How does a small helical protein hold on to a site made mostly of loops, where greasy side chains sit among charges and backbone groups? It has to cover the nonpolar patches without stranding the polar atoms beside them. The target here is a bacterial protein containing an L,D-transpeptidase catalytic domain, and the binder is a 90-residue minibinder.

Target sequence: MKPEPYIRVHFLEQRLILRRERKVLFEAPVSLAKKGLGEQMGSECTPRGWHQIRAKIGTGCPVNTVFRGRRPTGEIYTPELGQAYPDRDWILTRILWLSGLEKGKNRFGRVDTFRRYIYIHGAPDAAIMGLPGSHGCIRIHNGPLLELFKQVKPGMRVFIS

Starting binder: SKEEIRDAKVELRLKIHNILGRLDGKKSKVFERFLKKVADIMNKSSKSKDELLDKMEKEAKEGIKELRKAGEKDFEKAAKEFLKAVKKLK

A model of the two together, with the target as the first chain:
């Protein structure tokens, strides 16, 4: 009989909150798009509005598993690997793949969060959280991500603003 | 108050966002270290607005010195803009 929890992502506060009604179950700093909020394909902005977790990827993978195309590459992230490839976009540990729920705003056509491959995903410990810095995805440190990942299911609602 | 601290953080985060937009395509390890220190302050609780702003002022002044020493003029100017925003909120 308890209402389902949902995730709120705040651009101005660079924060992710898992909430059931008024109760905060989890919160962590995040890093959203450097270019701000926006829904268009290619904008490199973080899309606004109601979304859902459409897929959970990476169950059972070690911390710092490196992903590309939603699949492990076989690499484990280390500071040395990061230094060797300083411009590489690091998607680590787990992926929560989002899809939009608002037709014409963040779903279908050129404003489709899912087709833009917008995730909540892990990042190197050295990556800055609490300030904008991504290319559209919602970045979070690995420890908080593992805690969040245990508490979420496909279909869980996510509101971004 | 908690609201004053939150509002100050939002204002400073907006300043950082604008600065990052103007610096798009440019890189500096020194500026990245400065941003890391700013983020660390943002992500921790503060006792008061004054404590928050004093810590930010200290880090901005140190960041400006480091960026000047490195000869990174665009990033030094950005850090000075941040310092000005911190002082305006005091």

All structures and binding effects described here are computed, not measured. At the start, the binder's first helix lies against target F11, L12, E13, Q14 and L131, the loop after it forms salt bridges to target K34 and D87, and the second helix meets target P29 and the stretch from I128 to L131. Each round makes substitutions in the template, meaning the best design so far, and is compared with it. Residues belong to the binder unless marked as the target's.

Should R6I be avoided? Yes, predicted binding drops. On the first helix, R6 only grazes target E13, as does isoleucine. The variant gains a hydrogen bond from R13 to the backbone of target E13, so the contacts do not explain the decline. Losing a positive charge near that glutamate is one possible cause. The template is unchanged.

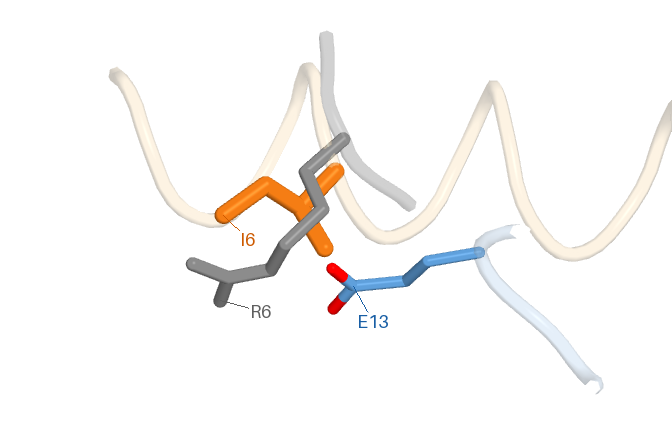
R6I beside target E13, with the old side chain in gray, the new one in orange and the target's residues in blue. Here and below, any dashes link polar atoms that lie close in one sampled model; the text follows the consensus of the predictions, so the two can differ.

Is the V30P variant better than the template, worse, or the same? About the same, by prediction. Position 30, in the second helix, has no lasting contact with the target as either valine or proline. Proline can disrupt a helix but seems tolerated here. The bond from R13 to the target E13 backbone appears again, without evident benefit, and V30 stays.

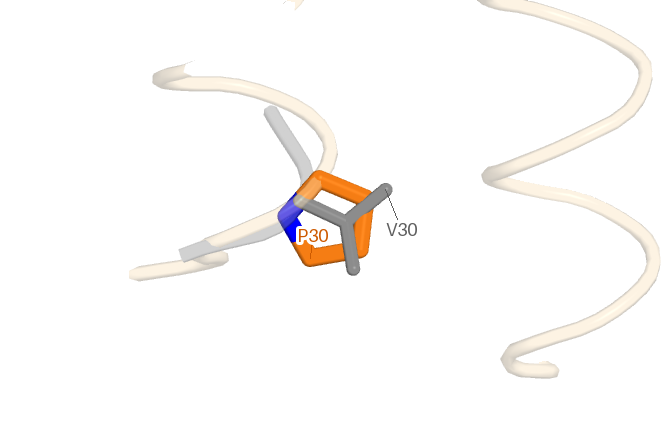
V30P, with no target residue near enough to be drawn.

Does N43S sacrifice binding strength? Yes, a great deal of predicted strength is lost. N43, on the second helix, rests against target P29 and hydrogen-bonds to the backbone of target M129. Serine keeps neither contact, probably because it is too short. Elsewhere, K36 gains a hydrogen bond to the target A126 backbone, and D24 pairs with target K35 but also nears the like charge of target E44. The template keeps N43.

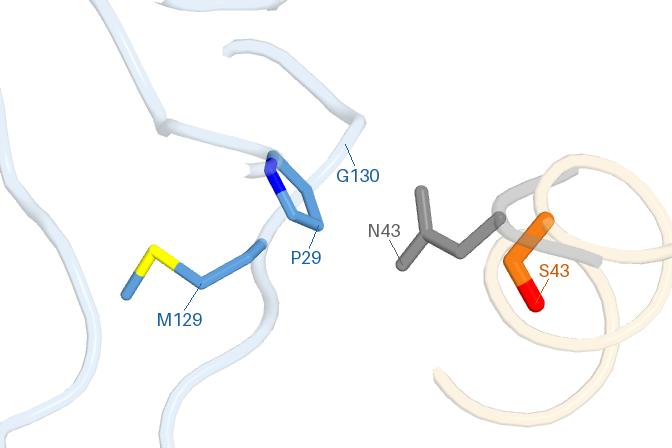
N43S with target P29, M129 and G130.

How should the variant with D24R and E32L rank against the template? Below it in predicted binding. In the loop, D24 forms a salt bridge with target K34, whereas arginine gives that up and puts a positive charge near target K35. Position 32, on the second helix, only brushes target I128 before and after. The charge reversal is the likelier culprit, though the two substitutions are not tested apart. Neither is kept.

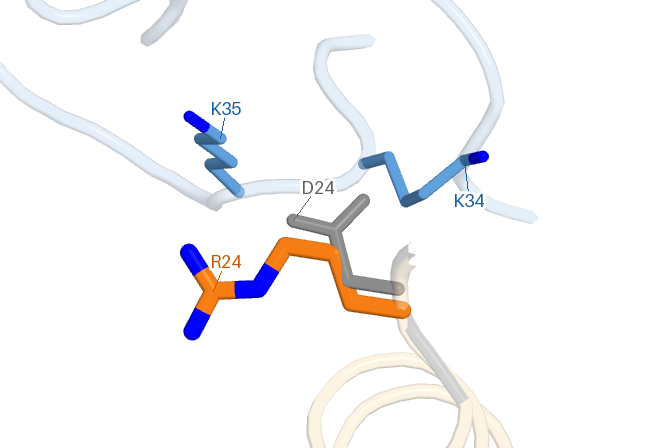
D24R with target K34 and K35.

Do R13L and A39G together enhance binding? No, they are predicted to weaken it greatly. In the template, R13 on the first helix lies against target E13 and Q14 and hydrogen-bonds to the backbone of target G130, while A39 on the second touches target L131. The variant cannot be placed reliably, so its contacts are unknown. Leucine's side chain cannot donate a hydrogen bond, and glycine removes a methyl group and tends to loosen helices. Either could matter, and both are discarded.

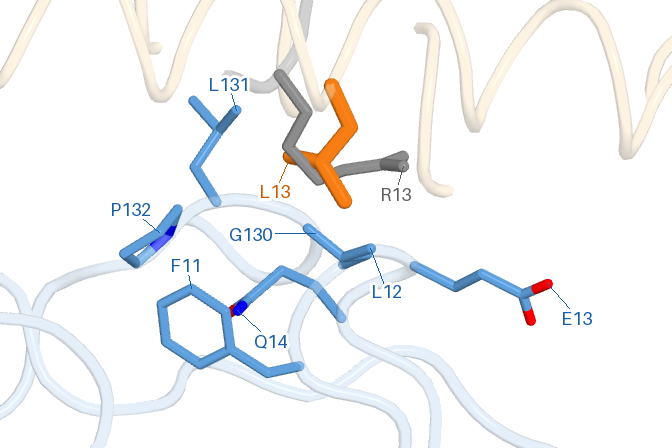
R13L with target F11, L12, E13, Q14, G130, L131 and P132.

Does M56I reduce the binder's affinity? No, it raises the computed affinity. Position 56 is in the third helix, and neither residue there makes steady contact with the target. Elsewhere, K36 comes to rest on target A126 while L20 loses touch with target K34. Isoleucine may subtly alter how the helices fit together, but the contacts give no clear reason for the gain. M56I enters the template.

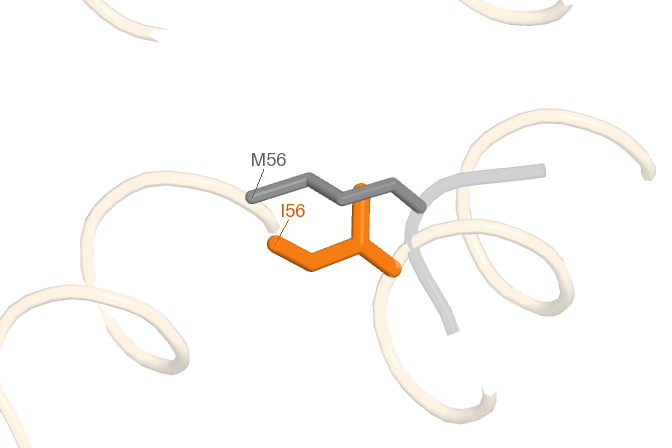
M56I, with no target residue within drawing range.

Should the pairing of R13K and A39R be avoided? Yes, predicted binding falls sharply. No trustworthy arrangement of the complex emerges. Lysine keeps the charge of R13 but lacks the reach and flat guanidinium group that may suit the target G130 backbone. Arginine at 39 puts a long, charged chain where a methyl group meets target L131. The blame cannot be divided between them, and the template stands.

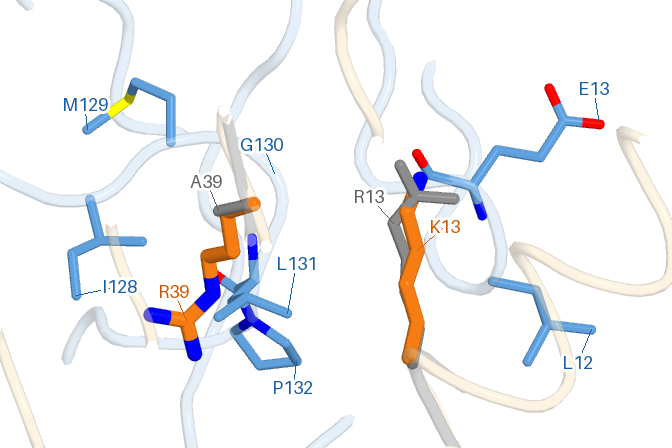
R13K and A39R, laid onto the earlier design's pose, with target L12, E13 and I128 through P132.

Is K84E better, worse, or the same for binding? The prediction is about the same. This position on the fourth helix does not engage the target as lysine or as glutamate, which probably explains why reversing its charge matters so little. The substitution is not adopted in this round.

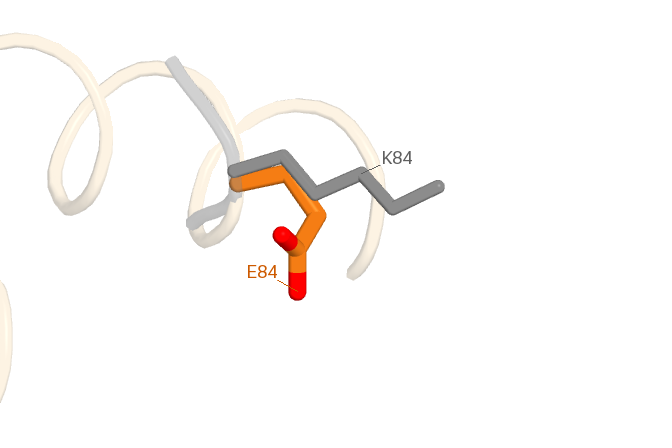
K84E, with no target residue close enough to show.

Does combining R6W with L14A cost binding strength? Yes, the predicted cost is large. In the current template, R6 lies against target E13 and forms a salt bridge with it. Tryptophan still touches that glutamate and hydrogen-bonds to it, but offers no charge. On the same helix, L14 leans on target L12, a contact alanine fails to make, and L35 also comes away from target L131. Lost charge and lost nonpolar packing may both contribute. Neither substitution is kept.

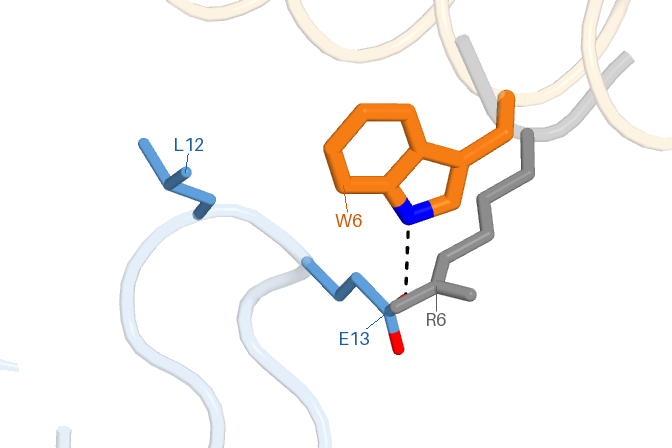
R6W with target L12 and E13.

Where does the variant with H17F and V30P rank? Above the template in predicted binding. On the first helix, H17 touches target F11 and P132 and hydrogen-bonds to the backbone of target K34. Phenylalanine gives up that bond, keeps both packing partners and adds target K35 and G36, suggesting that a larger, nonpolar ring fills this spot better. P30 still makes no steady contact and was neutral alone on an earlier template, so H17F is the probable source of the gain. Both go forward.

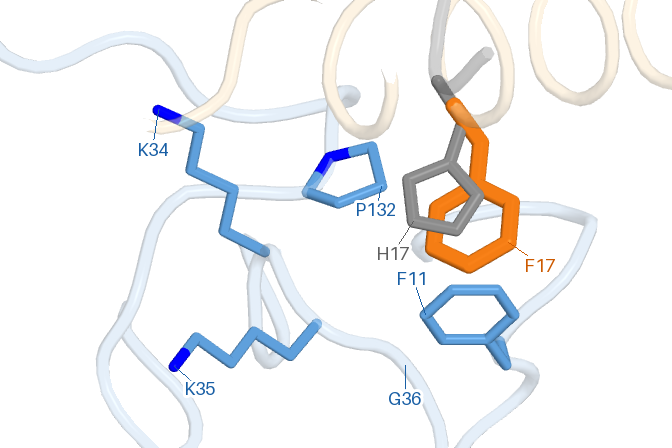
H17F with target F11, K34, K35, G36 and P132.

Do E11K and K84E enhance binding? Yes, modelled binding improves. Neither position 11 on the first helix nor position 84 holds a target contact before or after, but the salt bridge between R6 and target E13, missing from this template, returns. Since K84E alone was neutral earlier, E11K may be responsible, perhaps by making the first helix more attractive to that glutamate. Any such effect is indirect. Both join the template.

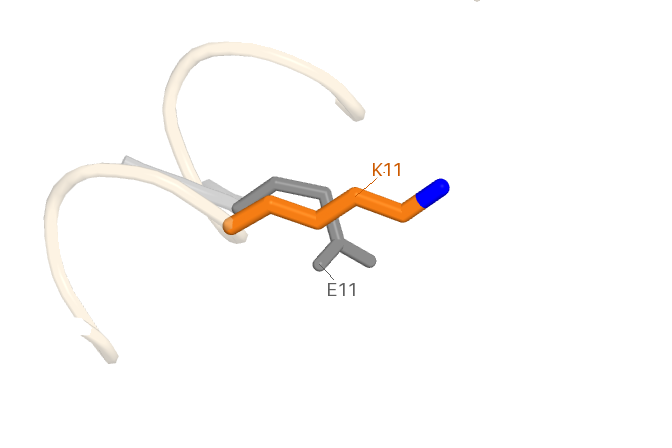
E11K, with no target residue near enough to appear.

Do V10Y and N43Y reduce affinity? Yes, the computed affinity is far lower. Tyrosine at 10, on the first helix, touches target L12 as valine does. Tyrosine at 43 spreads over target R15, A28 and P29 but loses the hydrogen bond to the target M129 backbone. Meanwhile R6 lets go of target E13, and R13 of target Q14. The bulky rings may shift the binder out of position, though their separate effects are unknown. The template remains as it is.

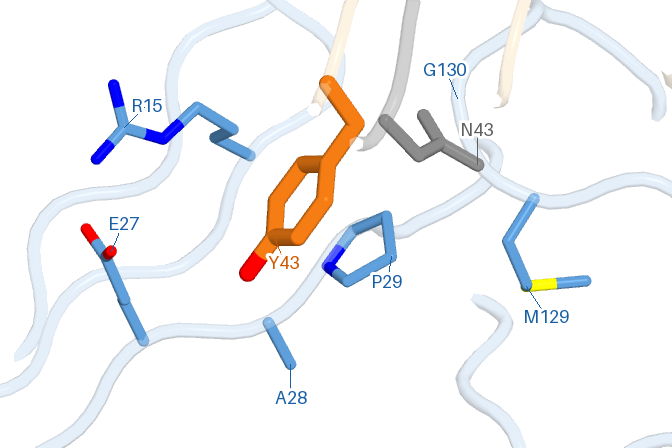
N43Y with target R15, E27, A28, P29, M129 and G130.

Should L14V with F17L be avoided? Yes, binding is expected to weaken. The shorter valine scarcely reaches target L12. Leucine at 17 holds on to target F11 and P132 but no longer covers target K35 and G36. Both replacements are still nonpolar, so the loss probably reflects size and shape, in one position or both. L14 and F17 stay.

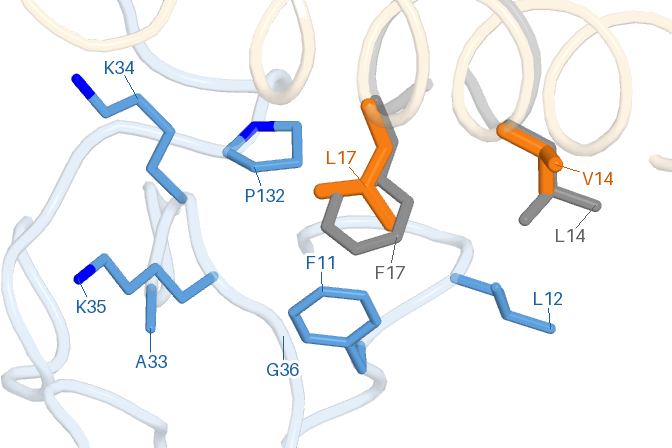
F17L and L14V with target F11, L12, A33, K34, K35, G36 and P132.

Is the variant with I16V and L20Q better, worse, or the same? It is predicted to bind about the same. Both positions are on the first helix. Valine touches target L131 as isoleucine does. Glutamine preserves the contact that L20 again makes with target K34 and adds a hydrogen bond to the target P132 backbone, while F17 also reaches target K34. These positions may be tolerant, or a small gain may offset a small loss. The pair is not carried forward.

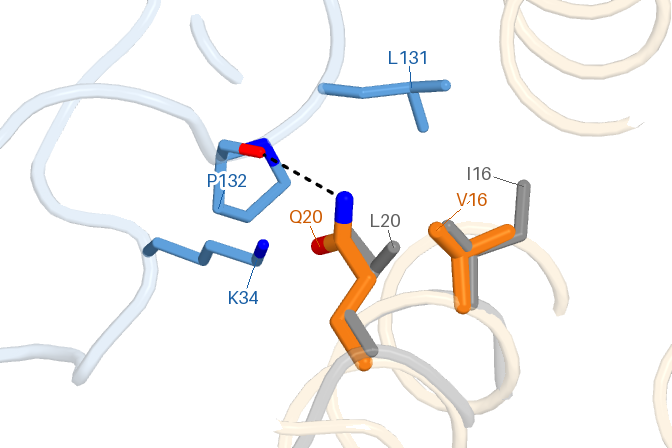
L20Q and I16V with target K34, L131 and P132.

Do R13H and L14V sacrifice binding strength? Yes, predicted strength drops steeply. The model finds no dependable placement for this variant. Histidine is shorter than arginine and mostly uncharged, so it may be unable to lie along target E13 and Q14 and reach the G130 backbone. Valine at 14 has already appeared in a weaker variant, where it nearly lost target L12. Both substitutions are set aside.

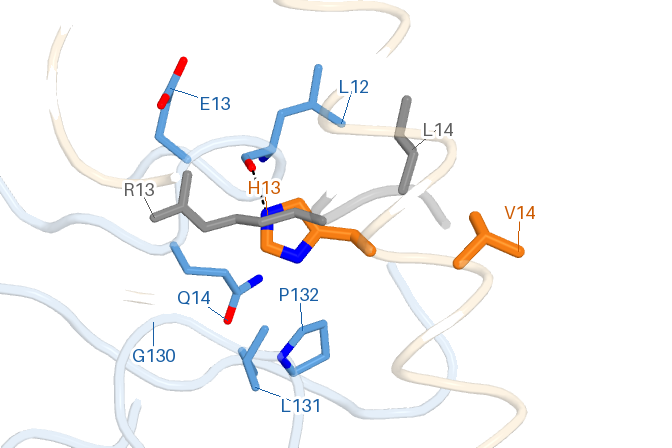
R13H and L14V with target L12, E13, Q14, G130, L131 and P132.

How does the variant with V10I and A39E rank against the template? Far below it in predicted binding. The bound arrangement is too uncertain to yield contacts. Isoleucine adds just one carbon to the valine facing target L12, whereas glutamate puts bulk and charge where alanine meets target L131. A39E looks the more disruptive on chemical grounds, but V10I cannot be cleared. Neither is retained.

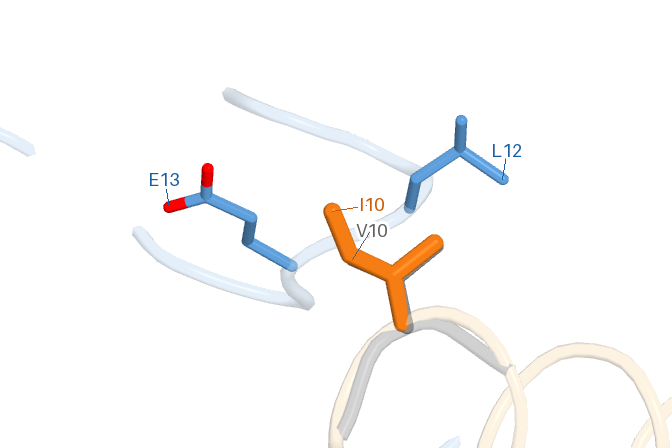
V10I, laid onto the earlier design's pose, with target L12 and E13.

Do L20Y and D24Y enhance binding? No, they lower predicted binding. Tyrosine at 20 rests against target K34, as leucine does. Tyrosine at 24 trades the salt bridge with target K34 for packing and a hydrogen bond with target K35. As with D24R, losing the negative charge beside these lysines is a plausible cause, although L20Y may contribute. The template is left unchanged.

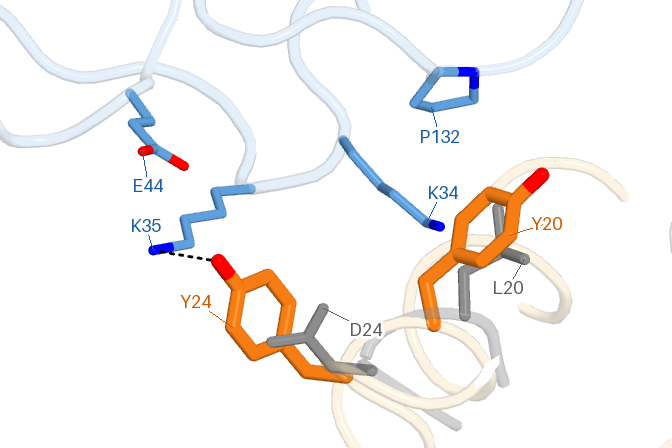
D24Y and L20Y with target K34, K35, E44 and P132.

Which design comes out best? It is the template carrying E11K, H17F, V30P, M56I and K84E, which is predicted to bind far better than the starting design and has a confidently modelled interface. Of these substitutions, only H17F contacts the target directly.

Final binder: SKEEIRDAKVKLRLKIFNILGRLDGKKSKPFERFLKKVADIMNKSSKSKDELLDKIEKEAKEGIKELRKAGEKDFEKAAKEFLEAVKKLK

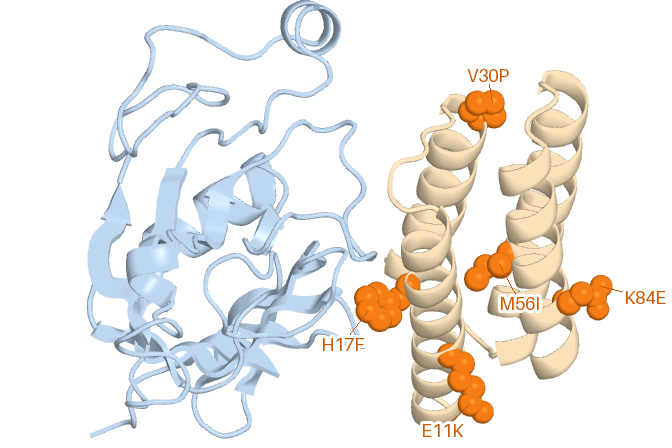
The whole final complex, with the target in pale blue, the binder in pale orange and the side chains that differ from the start as orange spheres.

What does this target want from a binder? The predictions favor well-fitted nonpolar side chains: phenylalanine at 17 against target F11, K35, G36 and P132, valine at 10 and leucine at 14 on target L12, and I16, L35 and a small alanine at 39 around target L131. They favor keeping the polar links to the target's backbone, from arginine at 13 to target G130 and from asparagine at 43 to target M129. Around these lie complementary charges, with R6 facing target E13, D24 facing target K34 and K27 facing target D87, while K36 lies on target A126 and I128. K27, L35 and K36 are never varied, so their importance is untested.

The predictions argue against shortening N43 or removing the charge at 6. They also disfavor variants that replace R13 or A39, enlarge 10 or 43, shrink 14 or 17, or give up the acid at 24, though that evidence comes from paired substitutions. Positions 16 and 20 appear to accept modest changes, and positions away from the interface, such as 56, can still influence predicted binding.